User: What surface does this nanobody cover on its target, the toxin YoeB from Candidatus Uhrbacteria?

Target: MPVTIWYAPEFKRDYKKLPDEVKEALKARGLLFQGHPFHPLLKTHKLAGALDGVFAFTVDFRHRVLFRFMGKDVVMLLRVGDHSVYRRR

Starting nanobody: QVQLQESGGGLVQPGGSLRLSCAASGFTFGSYSMYWVRQAPEKGLEWVSTINSGGDDTYYKDSVKGRFTVSRDNAKNTLYLQMNSLKPEDAAQYYCAKIKGATFNLSLSNEDRVYRGQGTQVTVSS

Predicted complex (target, then binder):
């Protein structure tokens, strides 16, 4: 099921800081995510602990997007970055 | 054409309560999920709450969970937001919203993805 995507302000700021290669990868993976949020290439999974209720999907080898559902077919993109994104809330 | 009109805002002290209303017309209200969003000065639209078409499935931004309650009356085409234990950080222009749907595009803003009314101001000060 396709999803509608919202952006947290932190996500937009994170995006602006990304290298151009990562920005291009995110554009491609974002289109895949919108159409198929649990597509195998994305490795979408639910997080635990302090990030309970948050999900992650893969942008490239080193980068992830954190997101949460705002409803059945609506998501909020929260953060994007390397492994440090799991420590930033 | 979609029309949304918010009301019920005002000035309250921290810890106070307000109940917002949203009158909807121009579409089959009971067929759509509805949203509350808010905007503080010089900030983008922030999602607050979602309610499904039937009114039995609700979602909240973490910072308002337990304090805010979204509801709807489909017979009256009206969406509500009960806001309790208000904090200064809740001060904003509040809008009810209907999603337009949009293709993934990092150049578009959240504002480009919704129908909304003119909003109603919530001010929290001691």
């Amino acid at each position: 099921m396709p999803v509608t995507i919202w952006y947290a302000p932190e996500f937009k700021r994170d995006y602006k800081k990304l290298p151009d290669e990562v920005k291009e990868a995110l554009k491609a993976r974002g289109l895949l995510f919108q159409g198929h949020p649990f597509h195998p290439l994305l490795k979408t999974h639910k997080l635990a602990g302090a990030l309970d209720g948050v999900f992650a999907f893969t942008v490239d080898f080193r980068h992830r997007v954190l997101f949460r559902f705002m409803g059945k077919d609506v998501v909020m993109l929260l953060r994007v970055g390397d492994h440090s994104v799991y420590r930033r809330r | 054409q979609v029309q949304l009109q918010e009301s019920g805002g005002g000035l309250v002290q921290p810890g106070g309560s307000l109940r917002l209303s949203c009158a909807a017309s121009g579409f089959t209200f009971g067929s759509y999920s509805m949203y509350w969003v808010r905007q503080a000065p010089e900030k983008g639209l922030e999602w607050v709450s979602t309610i499904n078409s039937g009114g039995d499935d609700t979602y909240y931004k973490d910072s308002v969970k337990g304090r805010f309650t979204v509801s709807r009356d489909n017979a009256k085409n009206t969406l509500y937001l009960q806001m309790n234990s208000l904090k200064p950080e809740d001060a904003a222009q509040y809008y009810c919203a209907k999603i337009k749907g949009a293709t993934f595009n990092l150049s578009l803003s959240n504002e480009d993805r919704v129908y909304r009314g003119q909003g109603t101001q919530v001010t929290v000060s001691s």

Model: It covers strands around target Trp6 and Tyr7, a loop containing Met70, and helices bearing Lys12, Leu26 and Gln34. The nanobody's CDR3 follows the strand and reaches the helices, CDR2 meets the loop, and framework residues help enclose Trp6. Every structure and outcome here is computed, and none is measured.

User: Taking that design as the reference, what does Gly101 to Lys do?

Model: Gly101, in CDR3, only grazes target Thr4. The mutant ranks better and becomes the reference. Lysine finds no lasting partner, but binder Phe104 now reaches target Tyr7, so replacing a flexible glycine may help settle the loop.

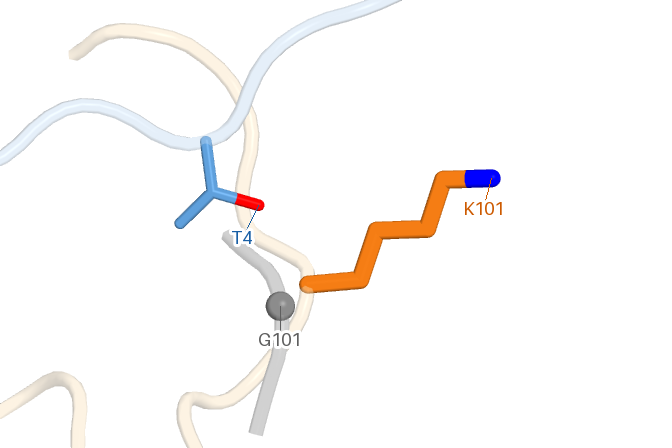
Gly101 to Lys beside target Thr4, with the old residue gray, the new one orange and the target blue. Each close-up shows one of several predicted models, with close polar atoms joined by dashes; some don't hold up in repeat predictions, and the text doesn't count them.

User: And Arg113 to Leu?

Model: Arg113, in CDR3, lies against target Tyr7 and hydrogen-bonds to it. Predicted affinity is lower, so the change is dropped. Leucine meets target Trp6 instead, and binder Ala102 loses its backbone bond to target Gln34. The lost polar contacts may outweigh the new packing in this loop.

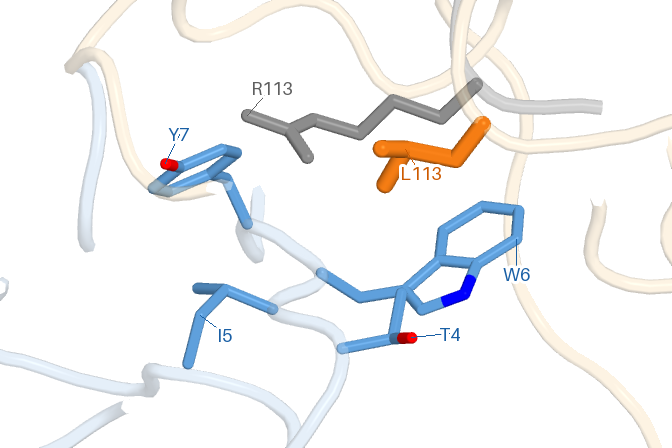
Arg113 to Leu with target Thr4, Ile5, Trp6 and Tyr7.

User: What about Asn110 to Gln?

Model: Asn110, in CDR3, rests on target Trp6 and hydrogen-bonds to the Tyr7 backbone. The change is predicted to be very damaging, and asparagine stays. Glutamine keeps both contacts, but binder Leu106 loses its backbone bond to target Lys12. The extra methylene probably displaces the loop.

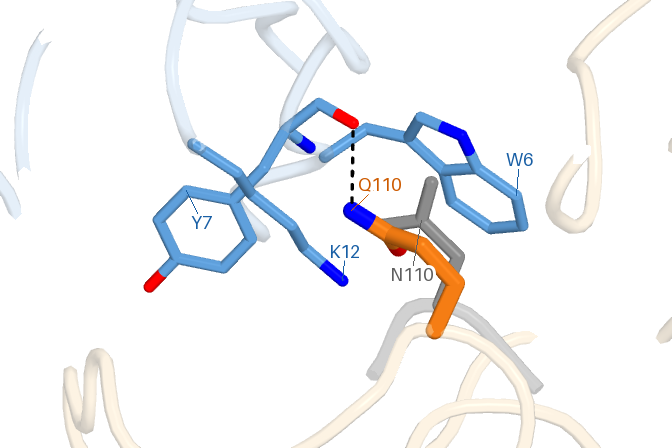
Asn110 to Gln with target Trp6, Tyr7 and Lys12.

User: How does Asn105 to Tyr fare?

Model: This CDR3 residue bonds through its backbone to target Tyr7. The modelled interface deteriorates, so the reference stands. Tyrosine reaches target Leu26 and Gly30, but the Tyr7 bond goes, as do the backbone bonds from binder Ala102 and Phe104 to target Gln34. Fitting the ring seems to pull the backbone away.

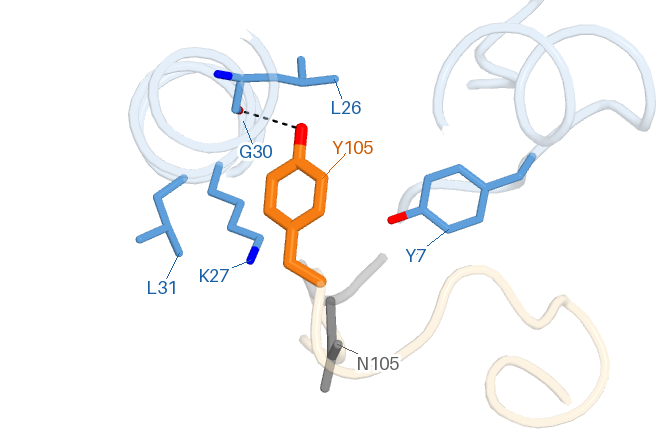
Asn105 to Tyr among target Tyr7, Leu26 and Gly30.

User: What happens with Tyr59 to Trp?

Model: Tyr59, in CDR2, covers target Met70 and Gly71 and hydrogen-bonds to the Lys72 backbone. The change is predicted to boost binding and is carried forward. Tryptophan gives up that bond but lies across all three residues, suggesting that a broad ring suits this loop more than a hydroxyl does.

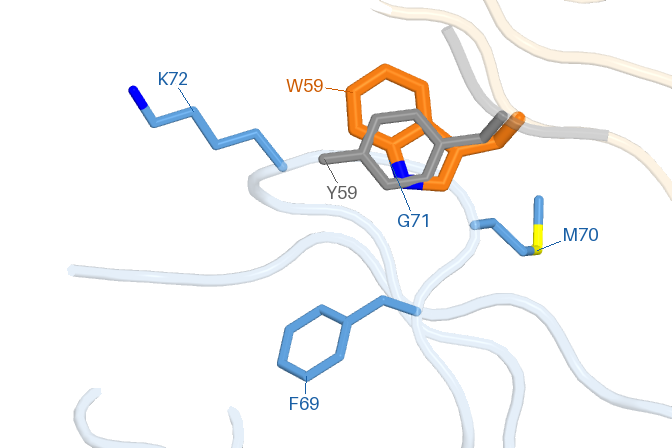
Tyr59 to Trp against target Met70, Gly71 and Lys72.

User: And Trp59 to Tyr together with Ala102 to Pro?

Model: Trp59 spans that target loop, while Ala102, in CDR3, makes a backbone bond to target Gln34. This mutant ranks far worse and is set aside. Tyrosine misses target Lys72, and proline, which has no amide hydrogen, only brushes target Val3 and Gln34. Both losses could contribute.

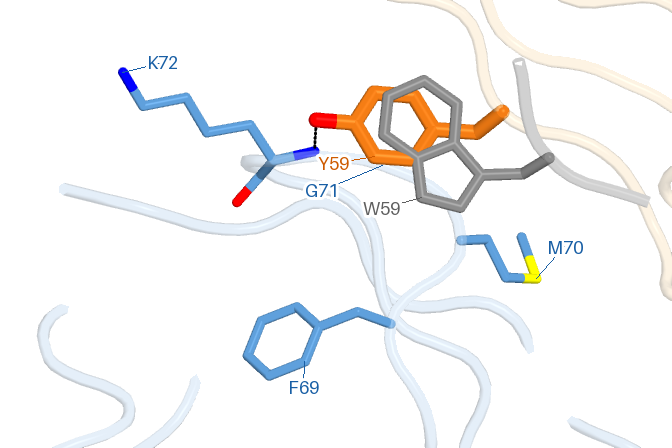
Trp59 to Tyr against target Met70, Gly71 and Lys72.

User: What of Thr50 to Leu with Trp59 to Leu?

Model: Thr50, in CDR2, touches target Met70 and hydrogen-bonds to its backbone, beside the stretch Trp59 covers. Predicted affinity is much lower, so neither is kept. Each leucine contacts only Met70. Losing both the hydroxyl's bond and the ring's coverage is the likely cause, though their shares are unknown.

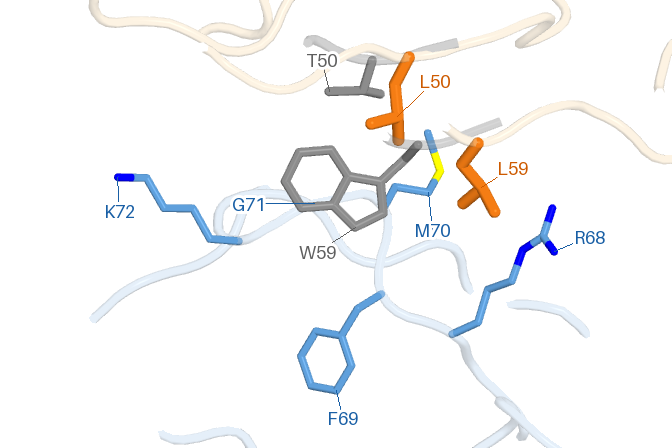
Thr50 to Leu and Trp59 to Leu with target Arg68 through Lys72.

User: What does Ile99 to Val do?

Model: Ile99, in CDR3, sits against target Thr4 and Trp6. The modelled interface deteriorates sharply, and isoleucine remains. Valine retains Thr4 but, one carbon smaller, no longer reaches Trp6, probably leaving a gap beside the ring.

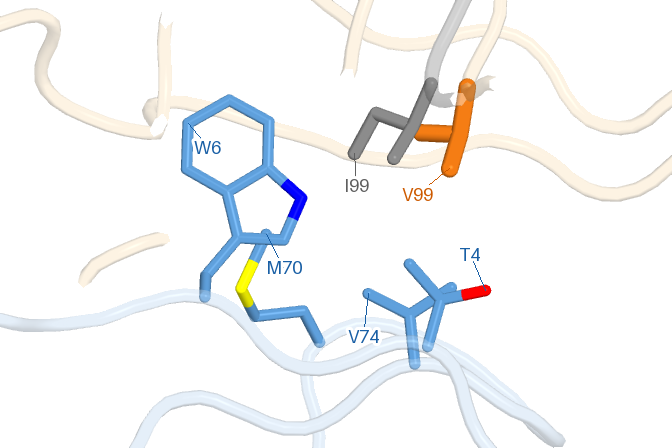
Ile99 to Val near target Thr4, Trp6 and Val74.

User: How about Thr103 to Pro plus Asn110 to Gln?

Model: Thr103, in CDR3, skims target Leu31 and Gln34, while Asn110 contacts target Trp6 and Tyr7. The pair ranks worse and is dropped. Proline grazes only Gln34, and glutamine keeps its hydrogen bond to Tyr7 but stops resting against it. Glutamine is the natural suspect given its result alone, but proline's part is unresolved.

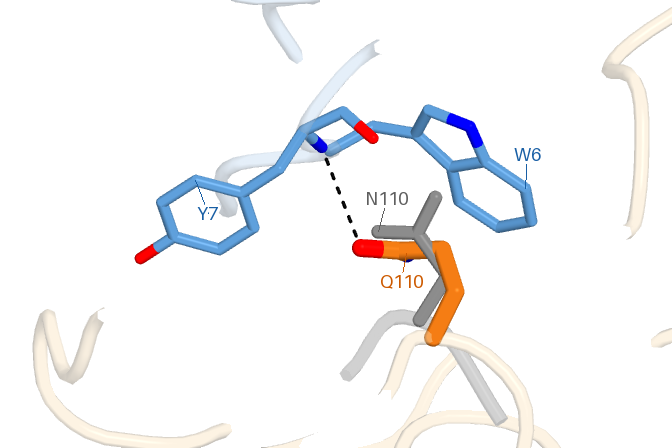
Asn110 to Gln beside target Trp6 and Tyr7.

User: And Leu108 to Gly with Arg113 to Leu?

Model: Leu108, in CDR3, lightly touches target Tyr7 and Lys12, and Arg113 hydrogen-bonds to that tyrosine. The pair is predicted to be advantageous and joins Lys101 and Trp59 in the reference. Gly108 makes a backbone bond to target Lys12, while Leu113 settles on target Thr4 and Trp6. Since Leu113 alone ranks worse in an earlier background, glycine may let the loop accommodate it, but no mutant isolates glycine's effect.

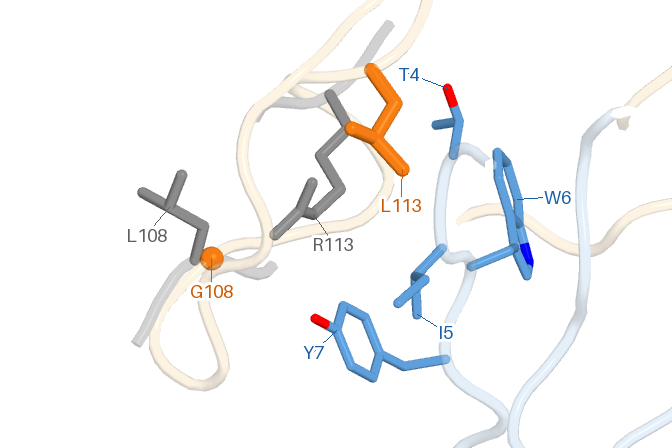
Arg113 to Leu and Leu108 to Gly with target Thr4 through Tyr7.

User: What follows from Ile99 to Thr and Gly108 to Pro?

Model: Ile99 now contacts target Thr4, Trp6 and Val74, and Gly108 bonds to target Lys12. The mutant ranks far worse, leaving the reference unchanged. The nanobody cannot be placed reliably, so there are no contacts to interpret. Plausibly, threonine is too small and polar for its patch, or proline too rigid for the loop.

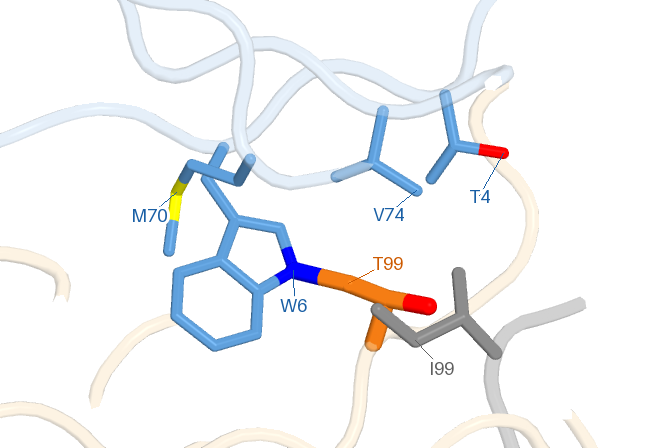
Ile99 to Thr near target Thr4, Trp6 and Val74.

User: What about Ser53 to Glu?

Model: Ser53, in CDR2, has no persistent partner on the target. The change is predicted to be tolerated, with no clear gain, so serine stays. Glutamate finds no partner either, presumably because the position lies outside the interface.

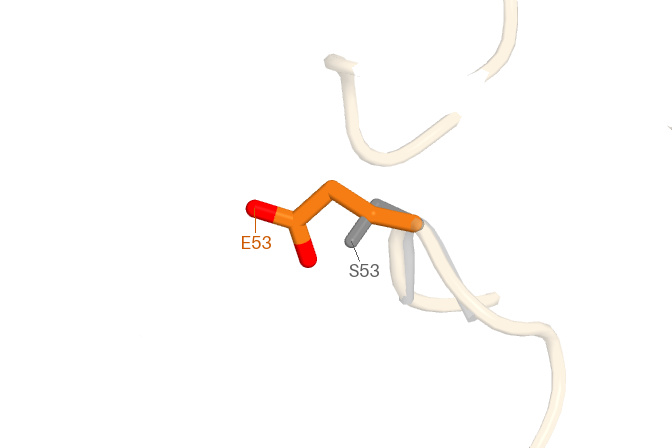
Ser53 to Glu, with no target residue near enough to show.

User: And Trp59 to Gln alongside Ala102 to Tyr?

Model: Trp59 covers target Met70 through Lys72, and Ala102 bonds to target Gln34. Together the changes are predicted to diminish binding greatly and are not kept. Glutamine touches only Met70. Tyrosine preserves the backbone bond, but binder Phe104 loses its packing against target Lys27 and Gln34. Reduced coverage in CDR2 and crowding in CDR3 may both matter.

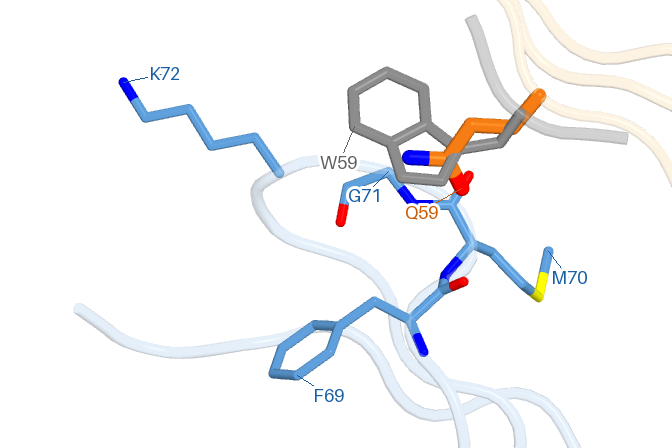
Trp59 to Gln against target Met70, Gly71 and Lys72.

User: How does Ser107 to Asn do?

Model: Ser107, in CDR3, just brushes target Lys12. The mutant ranks about level with the reference, which stands. Asparagine makes the same glancing contact, so exchanging these small polar groups seems to matter little.

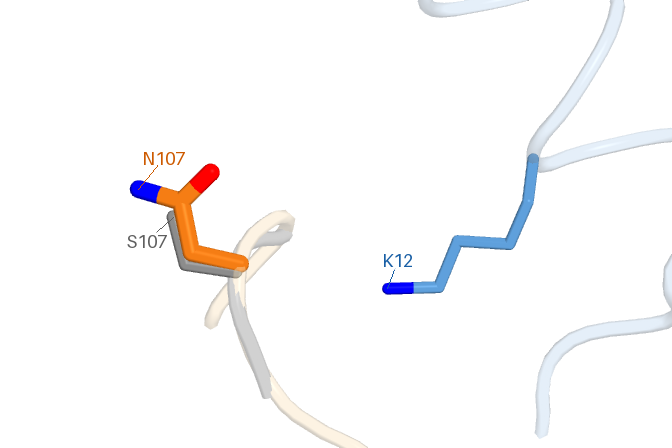
Ser107 to Asn beside target Lys12.

User: And Lys100 to Arg?

Model: Lys100, in CDR3, scarcely reaches target Thr4. Predicted affinity is essentially unchanged, and lysine is retained. Arginine is equally marginal, although binder Ile99 slips off Thr4. Keeping the same charge at the edge of the interface probably disturbs little.

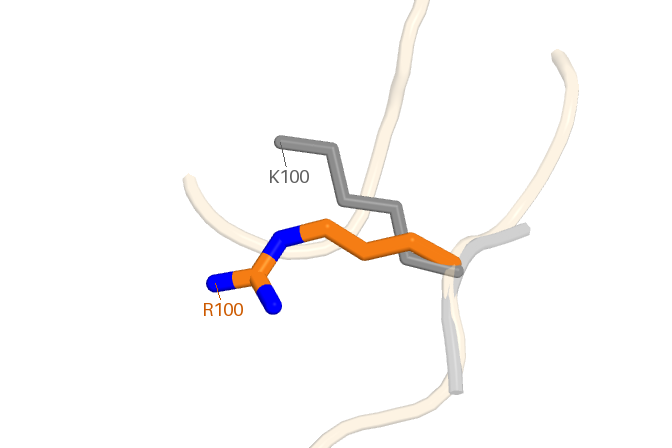
Lys100 to Arg, with no target residue close enough to draw.

User: What about Ala102 to Asn with Val114 to Phe?

Model: Ala102 has its backbone bond to target Gln34, and Val114, also in CDR3, leans on target Trp6. The modelled interface deteriorates severely, so both are dropped. Those contacts survive and asparagine adds a hydrogen bond to target Thr4, while binder Trp47 parts from target Arg68. The contacts do not explain so large a fall.

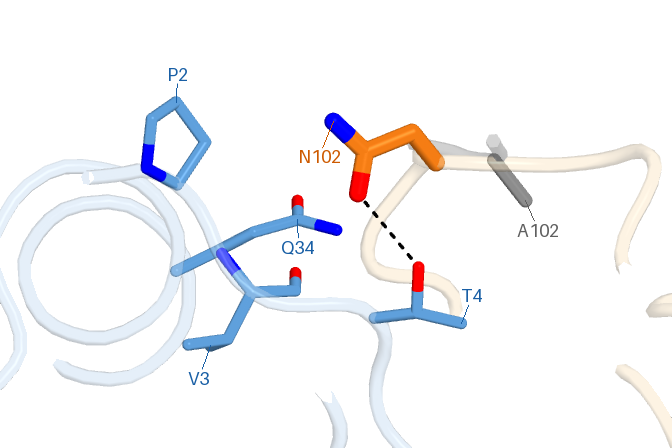
Ala102 to Asn near target Val3, Thr4 and Gln34.

User: What does Asn105 to Trp do?

Model: Asn105 still bonds through its backbone to target Tyr7. The change is predicted to be highly damaging, and asparagine stays. Tryptophan reaches target Ile5, Leu26, Lys27, Gly30 and Leu77, but the Tyr7 bond disappears, and a backbone bond to target Gln34 shifts from binder Ala102 to Thr103. As with tyrosine here, a bulky ring seems to gain packing at the cost of backbone alignment.

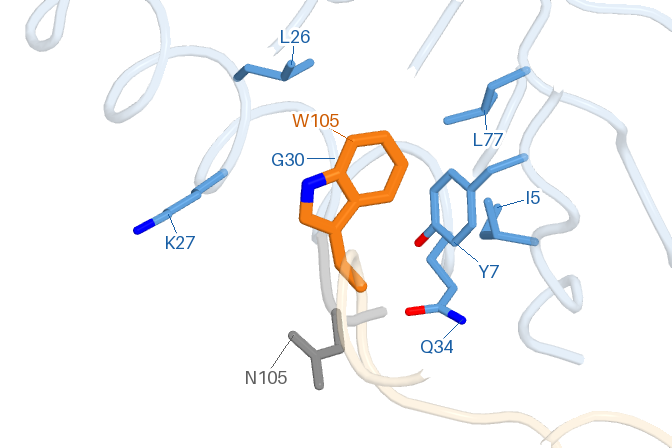
Asn105 to Trp among target Ile5, Tyr7, Leu26 and Gln34.

User: Which design ranks best overall?

Model: The one combining Tyr59 to Trp, Gly101 to Lys, Leu108 to Gly and Arg113 to Leu. It ranks far better than the start, with a confidently predicted interface.

Its sequence: QVQLQESGGGLVQPGGSLRLSCAASGFTFGSYSMYWVRQAPEKGLEWVSTINSGGDDTWYKDSVKGRFTVSRDNAKNTLYLQMNSLKPEDAAQYYCAKIKKATFNLSGSNEDLVYRGQGTQVTVSS

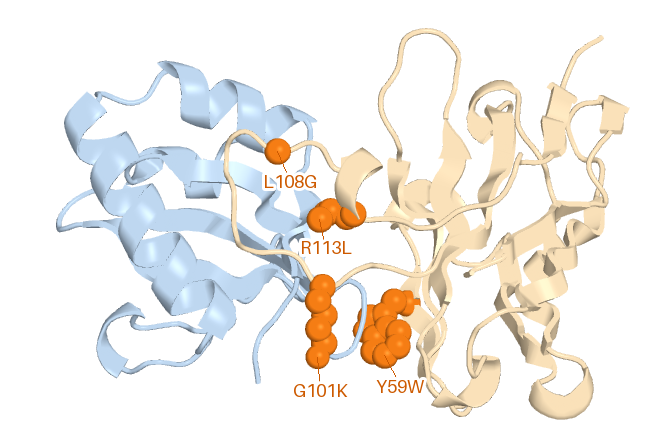
The final complex, with the target pale blue, the binder pale orange and the changed side chains as orange spheres.

User: So what does this target want from a binder?

Model: The predictions favor a hydrophobic enclosure for target Trp6, built from framework Val37, Leu45 and Trp47 and from CDR3 Ile99 and Val114, with Leu113 when Gly108 accompanies it. At the target's Met70 loop, they favor a broad aromatic at binder position 59 beside the small, hydrogen-bonding Thr50. Nearby, binder Asp62 forms a salt bridge with target Arg68.

On the helices, hydrophobic binder Phe104 and Leu106 supply the packing, though no mutant varies them. CDR3 appears to be held by backbone bonds to target Tyr7, Lys12 and Gln34, and by the short amide of binder Asn110. Binder positions 53, 100 and 107 tolerate the polar changes tried.

The predictions argue against smaller side chains at binder positions 59 and 99, a longer one at 110, and large rings at 105, where extra contacts come at the expense of backbone hydrogen bonds.